A binder for this site on the chemotaxis protein CheW faces a mixed surface: nonpolar strand side chains lie beside loops that present backbone polar groups and acidic residues. Covering the former sheds water, but burying the latter costs hydrogen bonds unless the binder replaces them. All structures and binding effects described here are computed predictions, not measurements.

Target sequence: MNYTDKNNQFVVFELDNEEYGIDILRVKTIEKMSNITRVPKTALYIKGVINLRGEIVPIIDLREKFNLDKKEESENTRIIIVYVDDINVGLIVDSASKVIEISNDMIELPPESLGNTEQNNIYGIGKVDDKIITLLDVKKLLNV

Starting minibinder: QSLWEVFQSEDPEAFEFLQPGIEALASPLQIPTREERRRAYREAQRRLQELAEEYLRRLRERQ

Folding the sequences together gives this model.
Amino acid sequence: MNYTDKNNQFVVFELDNEEYGIDILRVKTIEKMSNITRVPKTALYIKGVINLRGEIVPIIDLREKFNLDKKEESENTRIIIVYVDDINVGLIVDSASKVIEISNDMIELPPESLGNTEQNNIYGIGKVDDKIITLLDVKKLLNV
Amino acid sequence: QSLWEVFQSEDPEAFEFLQPGIEALASPLQIPTREERRRAYREAQRRLQELAEEYLRRLRERQ
Repeated sequence: MNYTDKNNQFVVFELDNEEYGIDILRVKTIEKMSNITRVPKTALYIKGVINLRGEIVPIIDLREKFNLDKKEESENTRIIIVYVDDINVGLIVDSASKVIEISNDMIELPPESLGNTEQNNIYGIGKVDDKIITLLDVKKLLNV
Repeated sequence: QSLWEVFQSEDPEAFEFLQPGIEALASPLQIPTREERRRAYREAQRRLQELAEEYLRRLRERQ
């Protein structure tokens, strides 16, 4: 496998029983919810902060950003710390347990009928082992 | 150290005092220019540290 031009590895996470993928090169680390310091009453979807080696990283609730139903934390809840354009941001997800490889010929463009801003955050649709994984463009996801 | 102690206290007054700094951590995400975004992010980090230190100074003055 040649990764010199483009990485084909994705961190897979779940939201609302659907699987999503983020380019592993954007992922700095995955943290447990016990490491979060919660903050109340923020104006944006910021749920808390994490101290990552002295840097204060804002933690975003992806369910809120996607207008999904609220869900209580479980032991599987994770924070994916992503690094985009020199900024660290954490994303709360229902679970994040694996890294998979998806070859480019198994990645399809998202449906054109979806012209809203939330669909513009989708890099593609990956099909692996009879599963459909929605691949997110983290840079577009964070720019609103 | 002092910033993290303030956060871990879960004191509502402390969080209200820190809230502008916490919200500033997310504001760089809306800046399209990479260099300005990076600068704003670092400034937000510094400001939050300063707010936490100021809050702790005020607590000590209450005795």

The binder has three helices. Initially, helix 1 lies near target Asn51 and Ile56, helix 2 runs from target Val39 toward Leu142, and helix 3 meets target Ile56 and the acidic Asp85 and Asp86.

Trial 1 makes the swaps F15Y and I22M in helix 2, and the variant scores below the start. Binder Phe15 had rested on target Val39 and Pro40, and binder Ile22 on the same valine. The variant cannot be placed reliably, so contacts do not reveal which swap is responsible.

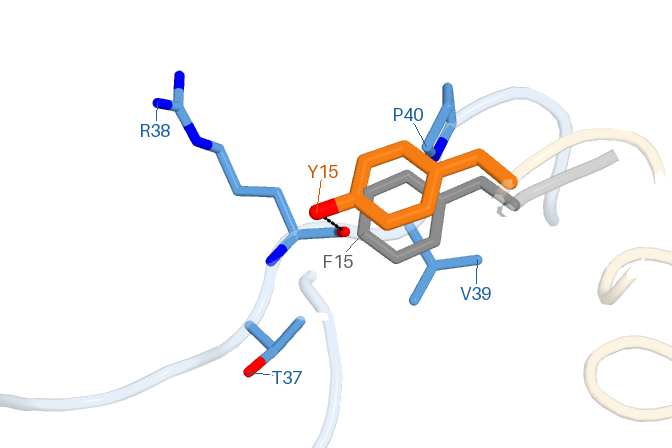
F15Y beside target Thr37 to Pro40, with the old side chain gray, the new one orange and target residues blue. Dashes in these pictures mark polar contacts in a single prediction; only those that persist from model to model count as bonds in the text.

Trial 2, I22G alone, is predicted to diminish binding relative to the start. No dependable pose emerges. Glycine removes the side chain covering target Val39 and tends to loosen helices, and either effect could account for the loss.

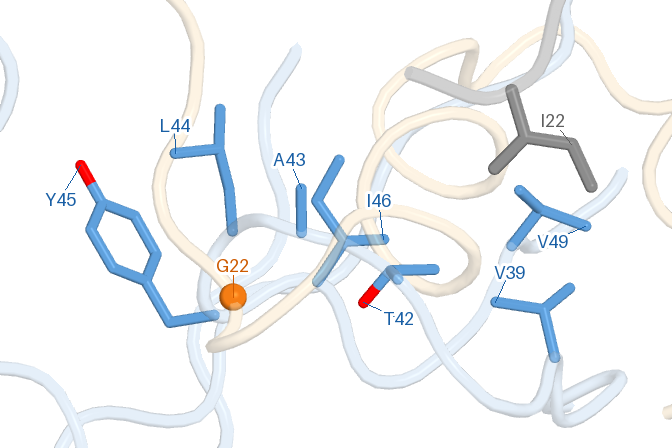
I22G, laid onto the earlier pose, near target Val39, Ile46 and Val49.

Trial 3 combines P12E, F15Y and P28S in helix 2, and the modelled interaction gets stronger, making this the best design so far. Binder Tyr15 trades phenylalanine's contacts for packing against target Thr37 and a hydrogen bond to the Arg38 backbone. The pose shifts: binder Phe7 reaches target Asn51 and Ile56, while binder Trp4 leaves target Val49, Ile50 and Ile56. Neither Glu12 nor Ser28 touches the target consistently, though either may contribute indirectly.

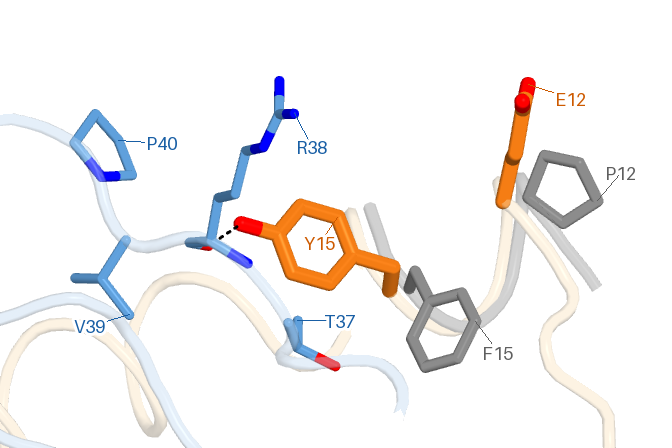
F15Y and P12E with target Thr37 to Pro40, the old binder laid onto the new pose.

Trial 4 adds A26L and R42Q, and scores below the trial 3 design. In helix 2, Leu26 extends alanine's contact with target Val39 to Thr42, Ile46 and Pro58, but neighboring binder residues lose contacts, which suggests crowding. In helix 3, Gln42 gives up arginine's salt bridge to target Asp86, another possible cost.

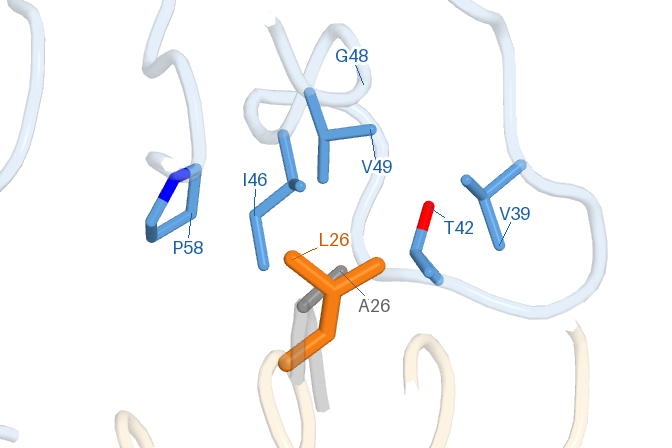
A26L among target Val39, Thr42, Ile46 and Pro58.

In trial 5, L29I is predicted to boost binding and is kept. This helix 2 position retains target Pro58 and Ile60 and now also reaches Ile46. The two side chains are the same size, so isoleucine's different branching probably fits this nonpolar patch better.

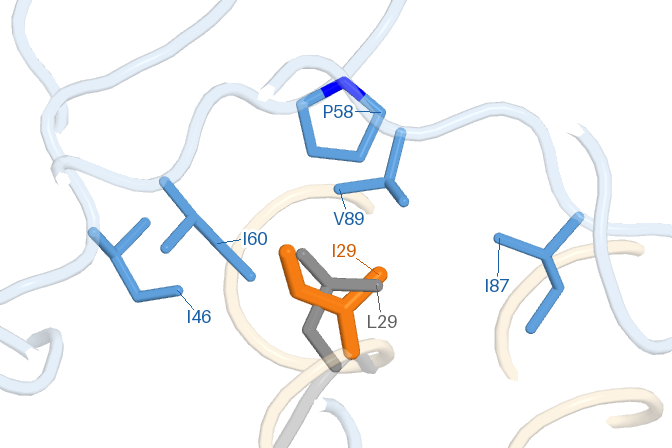
L29I beside target Ile46, Pro58 and Ile60.

Trial 6 introduces E23Y, I29Y and Y41F; by the model, the variant is far less likely to bind than the best design so far. Its placement is uncertain. Binder Glu23 had touched target Val39, and binder Tyr41 had hydrogen-bonded to the target Asn88 backbone. Phenylalanine lacks tyrosine's hydroxyl, and a ring at binder position 29 may overfill the aliphatic patch, but these effects cannot be separated.

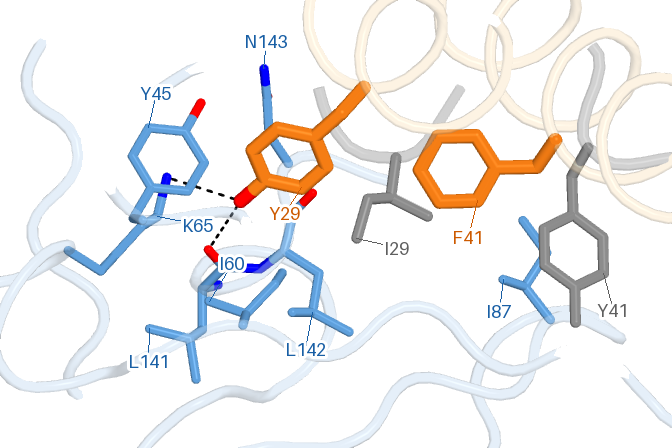
I29Y and Y41F with target Tyr45, Ile60, Ile87 and Leu142.

With F7W, Y15I and R37G in trial 7, the modelled interaction gets much weaker. There is no reliable pose, and every helix has an interface residue altered. Tryptophan enlarges the ring facing target Asn51 and Ile56, and isoleucine has no hydroxyl to offer the target Arg38 backbone. Glycine removes the arginine that paired with target Asp85 and held Ile87 and Leu142. Any of these could contribute.

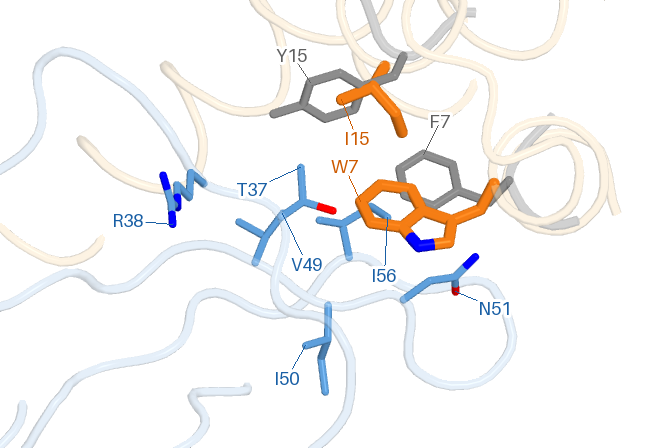
F7W and Y15I near target Thr37, Arg38, Asn51 and Ile56.

Trial 8, F7T with R42M, scores above the best design so far and replaces it. In helix 1, Thr7 gives up target Ile56 but stays against Asn51, adding a hydrogen bond from its own backbone. A smaller side chain may let the helix approach that amide. Binder Met42 settles against target Asp86, which arginine only grazed in the preceding design, while binder Tyr15 loses its hydrogen bond.

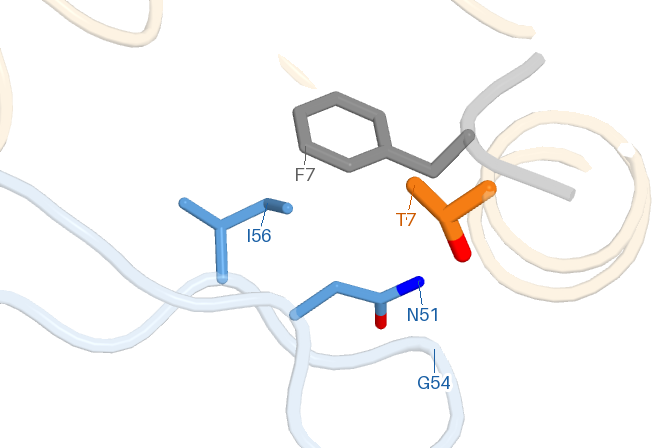
F7T beside target Asn51, Gly54 and Ile56.

Trial 9 pairs Q19M with I22M and is predicted to boost binding, so both swaps are carried forward. Binder Met19 covers target Val39, whereas glutamine had no lasting contact. Binder Met22 keeps target Val49 and adds Ile56. Flexible nonpolar chains plausibly suit these branched hydrophobic residues. I22M was also part of the losing pair in trial 1, so its effect may depend on its neighbors and the pose.

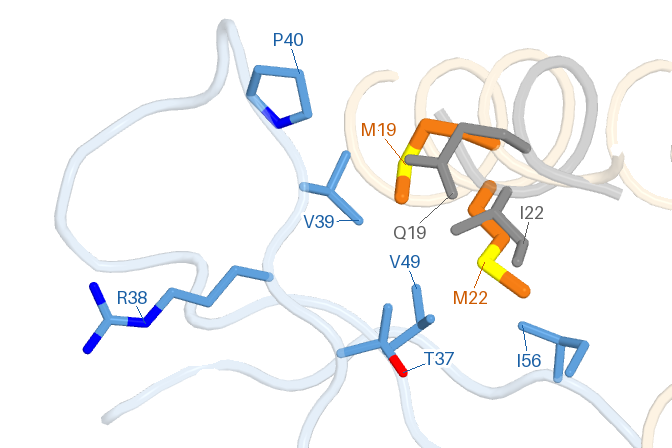
I22M and Q19M near target Val39, Val49 and Ile56.

Trial 10 brings Q1S, W4E and I29L, and the modelled interaction strengthens; all three are kept. Binder position 1 remains without a steady partner. Binder Glu4 retains target Gly54 but loses tryptophan's contact with Arg53, and binder Leu29 releases target Ile46. Elsewhere, binder Pro32 and Tyr41 gain packing on target Val144 and Asn88, respectively. These contacts do not clearly explain the gain, which may come despite the reversal of trial 5.

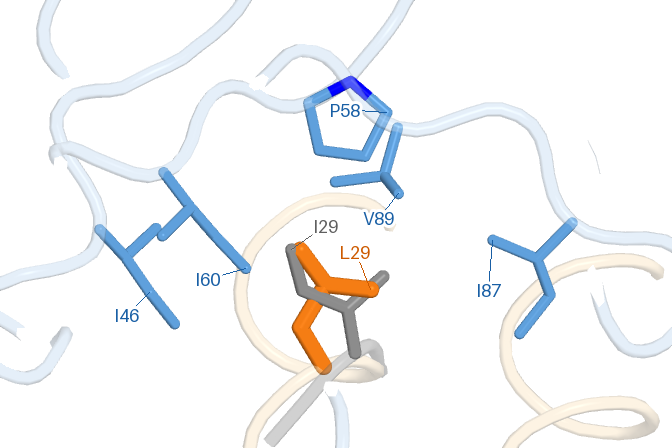
I29L beside target Ile46, Pro58 and Ile60.

In trial 11, I31L and R34A leave predicted binding about the same, and neither is kept. Binder loop position 31 only brushes target Val144 with either side chain. Binder Ala34 removes a positive charge near target Lys139 and touches Asp85 instead. Any relief from repulsion may be offset as binder Arg37 loses target Ile87 and its hydrogen bond to Leu142.

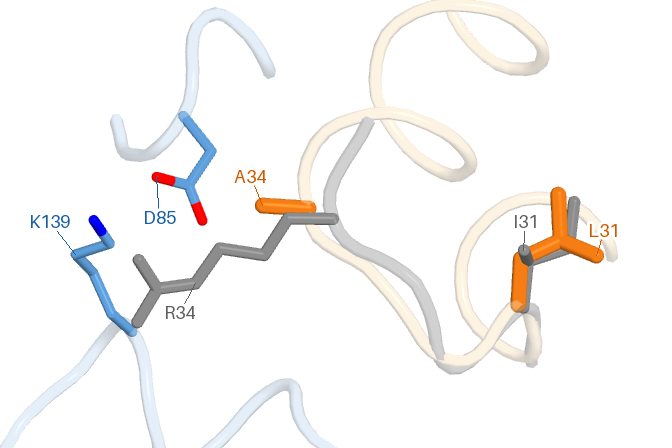
R34A and I31L with target Asp85 and Lys139.

Trial 12 makes A26N and L48A, and scores far below the best design so far. The variant has no trustworthy placement. Binder Ala26 had sat lightly against a mostly nonpolar hollow including target Val39, Ile46 and Pro58, where a larger, polar amide may fit poorly. Shortening binder Leu48 probably also withdraws helix 3 packing from target Ile56.

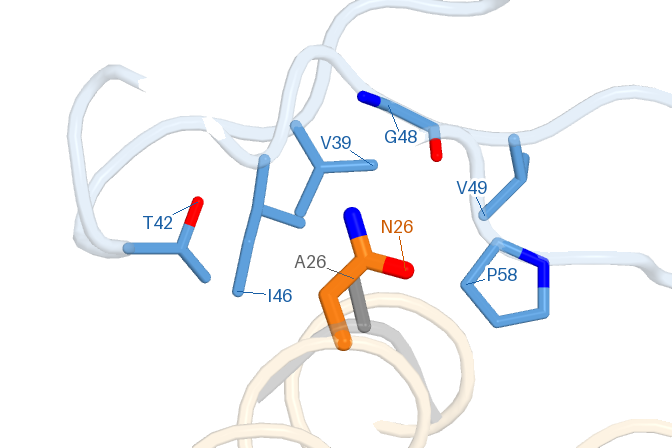
A26N among target Val39, Ile46, Val49 and Pro58.

Trial 13 tests Y41V alone, and the design is far less likely to bind, by the model. In helix 3, Tyr41 had spanned target Pro58, Ile87 and Asn88 while hydrogen-bonding to the Asn88 backbone. The new pose is unresolved, but valine has neither that reach nor a hydroxyl, which likely explains the drop.

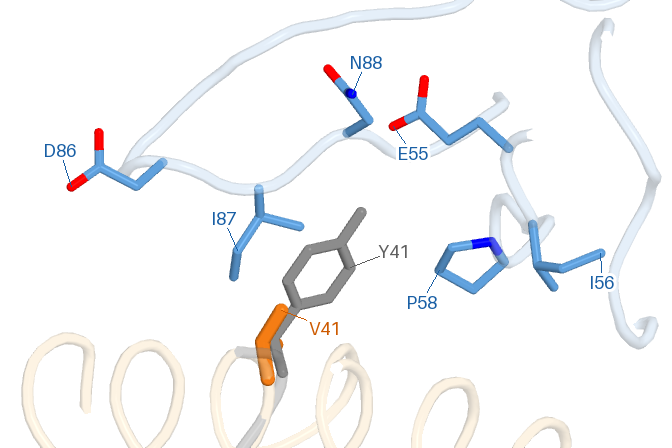
Y41V, laid onto the earlier pose, near target Pro58, Ile87 and Asn88.

With T7F and Q30L in trial 14, the modelled interaction gets weaker. Binder Phe7 packs against target Asn51 and Ile56 but lacks the backbone hydrogen bond made by threonine. In helix 2, Leu30 keeps target Ile46 while losing Thr42 and glutamine's hydrogen bond to the Ala43 backbone. These losses may outweigh the renewed contacts of binder Tyr15 with target Thr37 and Arg38.

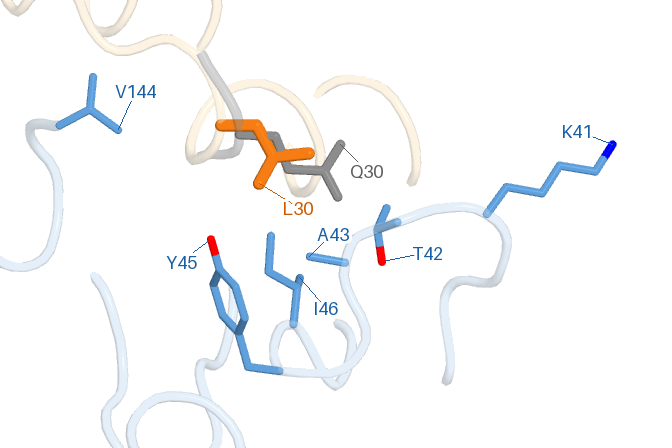
Q30L beside target Thr42, Ala43 and Ile46.

Trial 15 combines R38K, Y41V and Q45R in helix 3, and is predicted to diminish binding sharply. Binder Lys38 preserves the salt bridge to target Asp86, but of tyrosine's partners, binder Val41 retains only target Ile87. At binder position 45, the hydrogen bond moves from the backbone of target Ile56 to that of Asp86. Trial 13 suggests that Y41V could suffice for the loss.

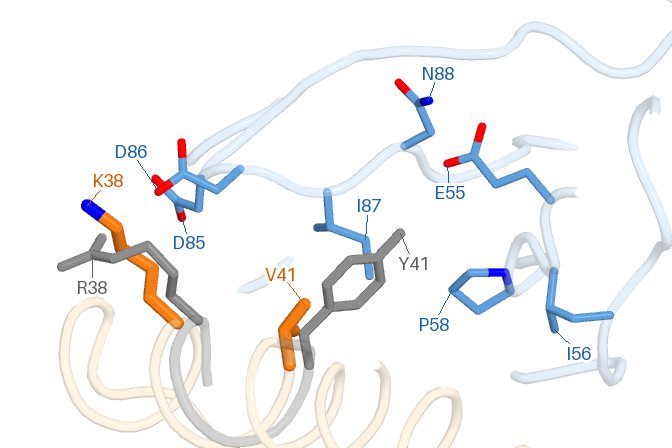
Y41V and R38K near target Pro58, Asp85, Asp86 and Ile87.

Trial 16 applies Q8S, Y15D and L25Q, and scores far below the best design so far. No clear pose results. Binder Gln8 had no steady partner and Tyr15 only skimmed the target, whereas Leu25 covered target Ile56 and Pro58. A polar amide on that nonpolar pair is a plausible cost, although the new aspartate could also destabilize helix 2.

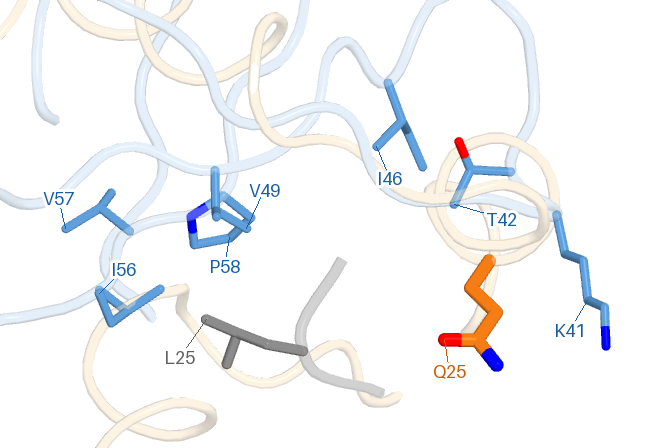
L25Q, laid onto the earlier pose, near target Val49, Ile56 and Pro58.

The overall best is the trial 10 design, which has a confidently predicted interface and is far more likely to bind than the start, by the model. It carries Q1S, W4E, F7T, P12E, F15Y, Q19M, I22M, P28S and R42M, with position 29 back at leucine.

Final sequence: SSLEEVTQSEDEEAYEFLMPGMEALASSLQIPTREERRRAYMEAQRRLQELAEEYLRRLRERQ

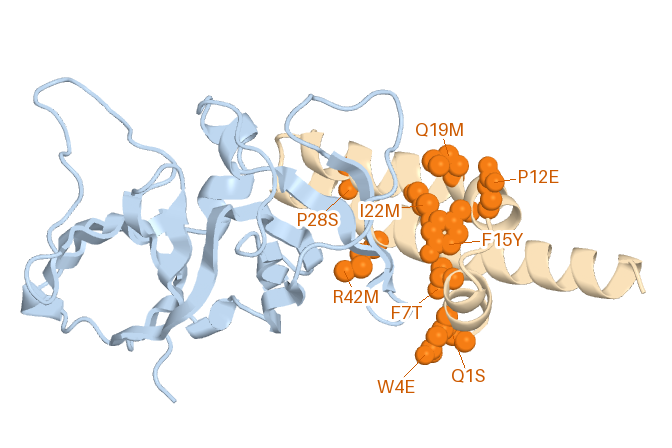
The whole final complex, with the target pale blue, the binder pale orange and side chains that differ from the start as orange spheres.

The predictions favor a nonpolar binder face edged with hydrogen bonds. Binder Met19, Met22, Leu25 and Leu29 cover target Val39, Val49, Ile56, Pro58 and Ile60, with binder Leu3 and Leu48 closing around the same Ile56. Single swaps give the firmest guidance: tyrosine is strongly preferred to valine at binder position 41, isoleucine is preferred to glycine at 22, and isoleucine outperforms leucine at 29 where that change stands alone.

Around this face, the favored designs use binder Thr7 at target Asn51, binder Gln30 and Gln45 to bond to target backbone, and binder Arg37 and Arg38 against target Asp85 and Asp86, although support for these comes from combined swaps. The predictions argue against shortening Tyr41 and, less certainly, against enlarging binder Ala26, placing an aromatic ring at 29, making Leu25 polar, or trimming Arg37 or Leu48.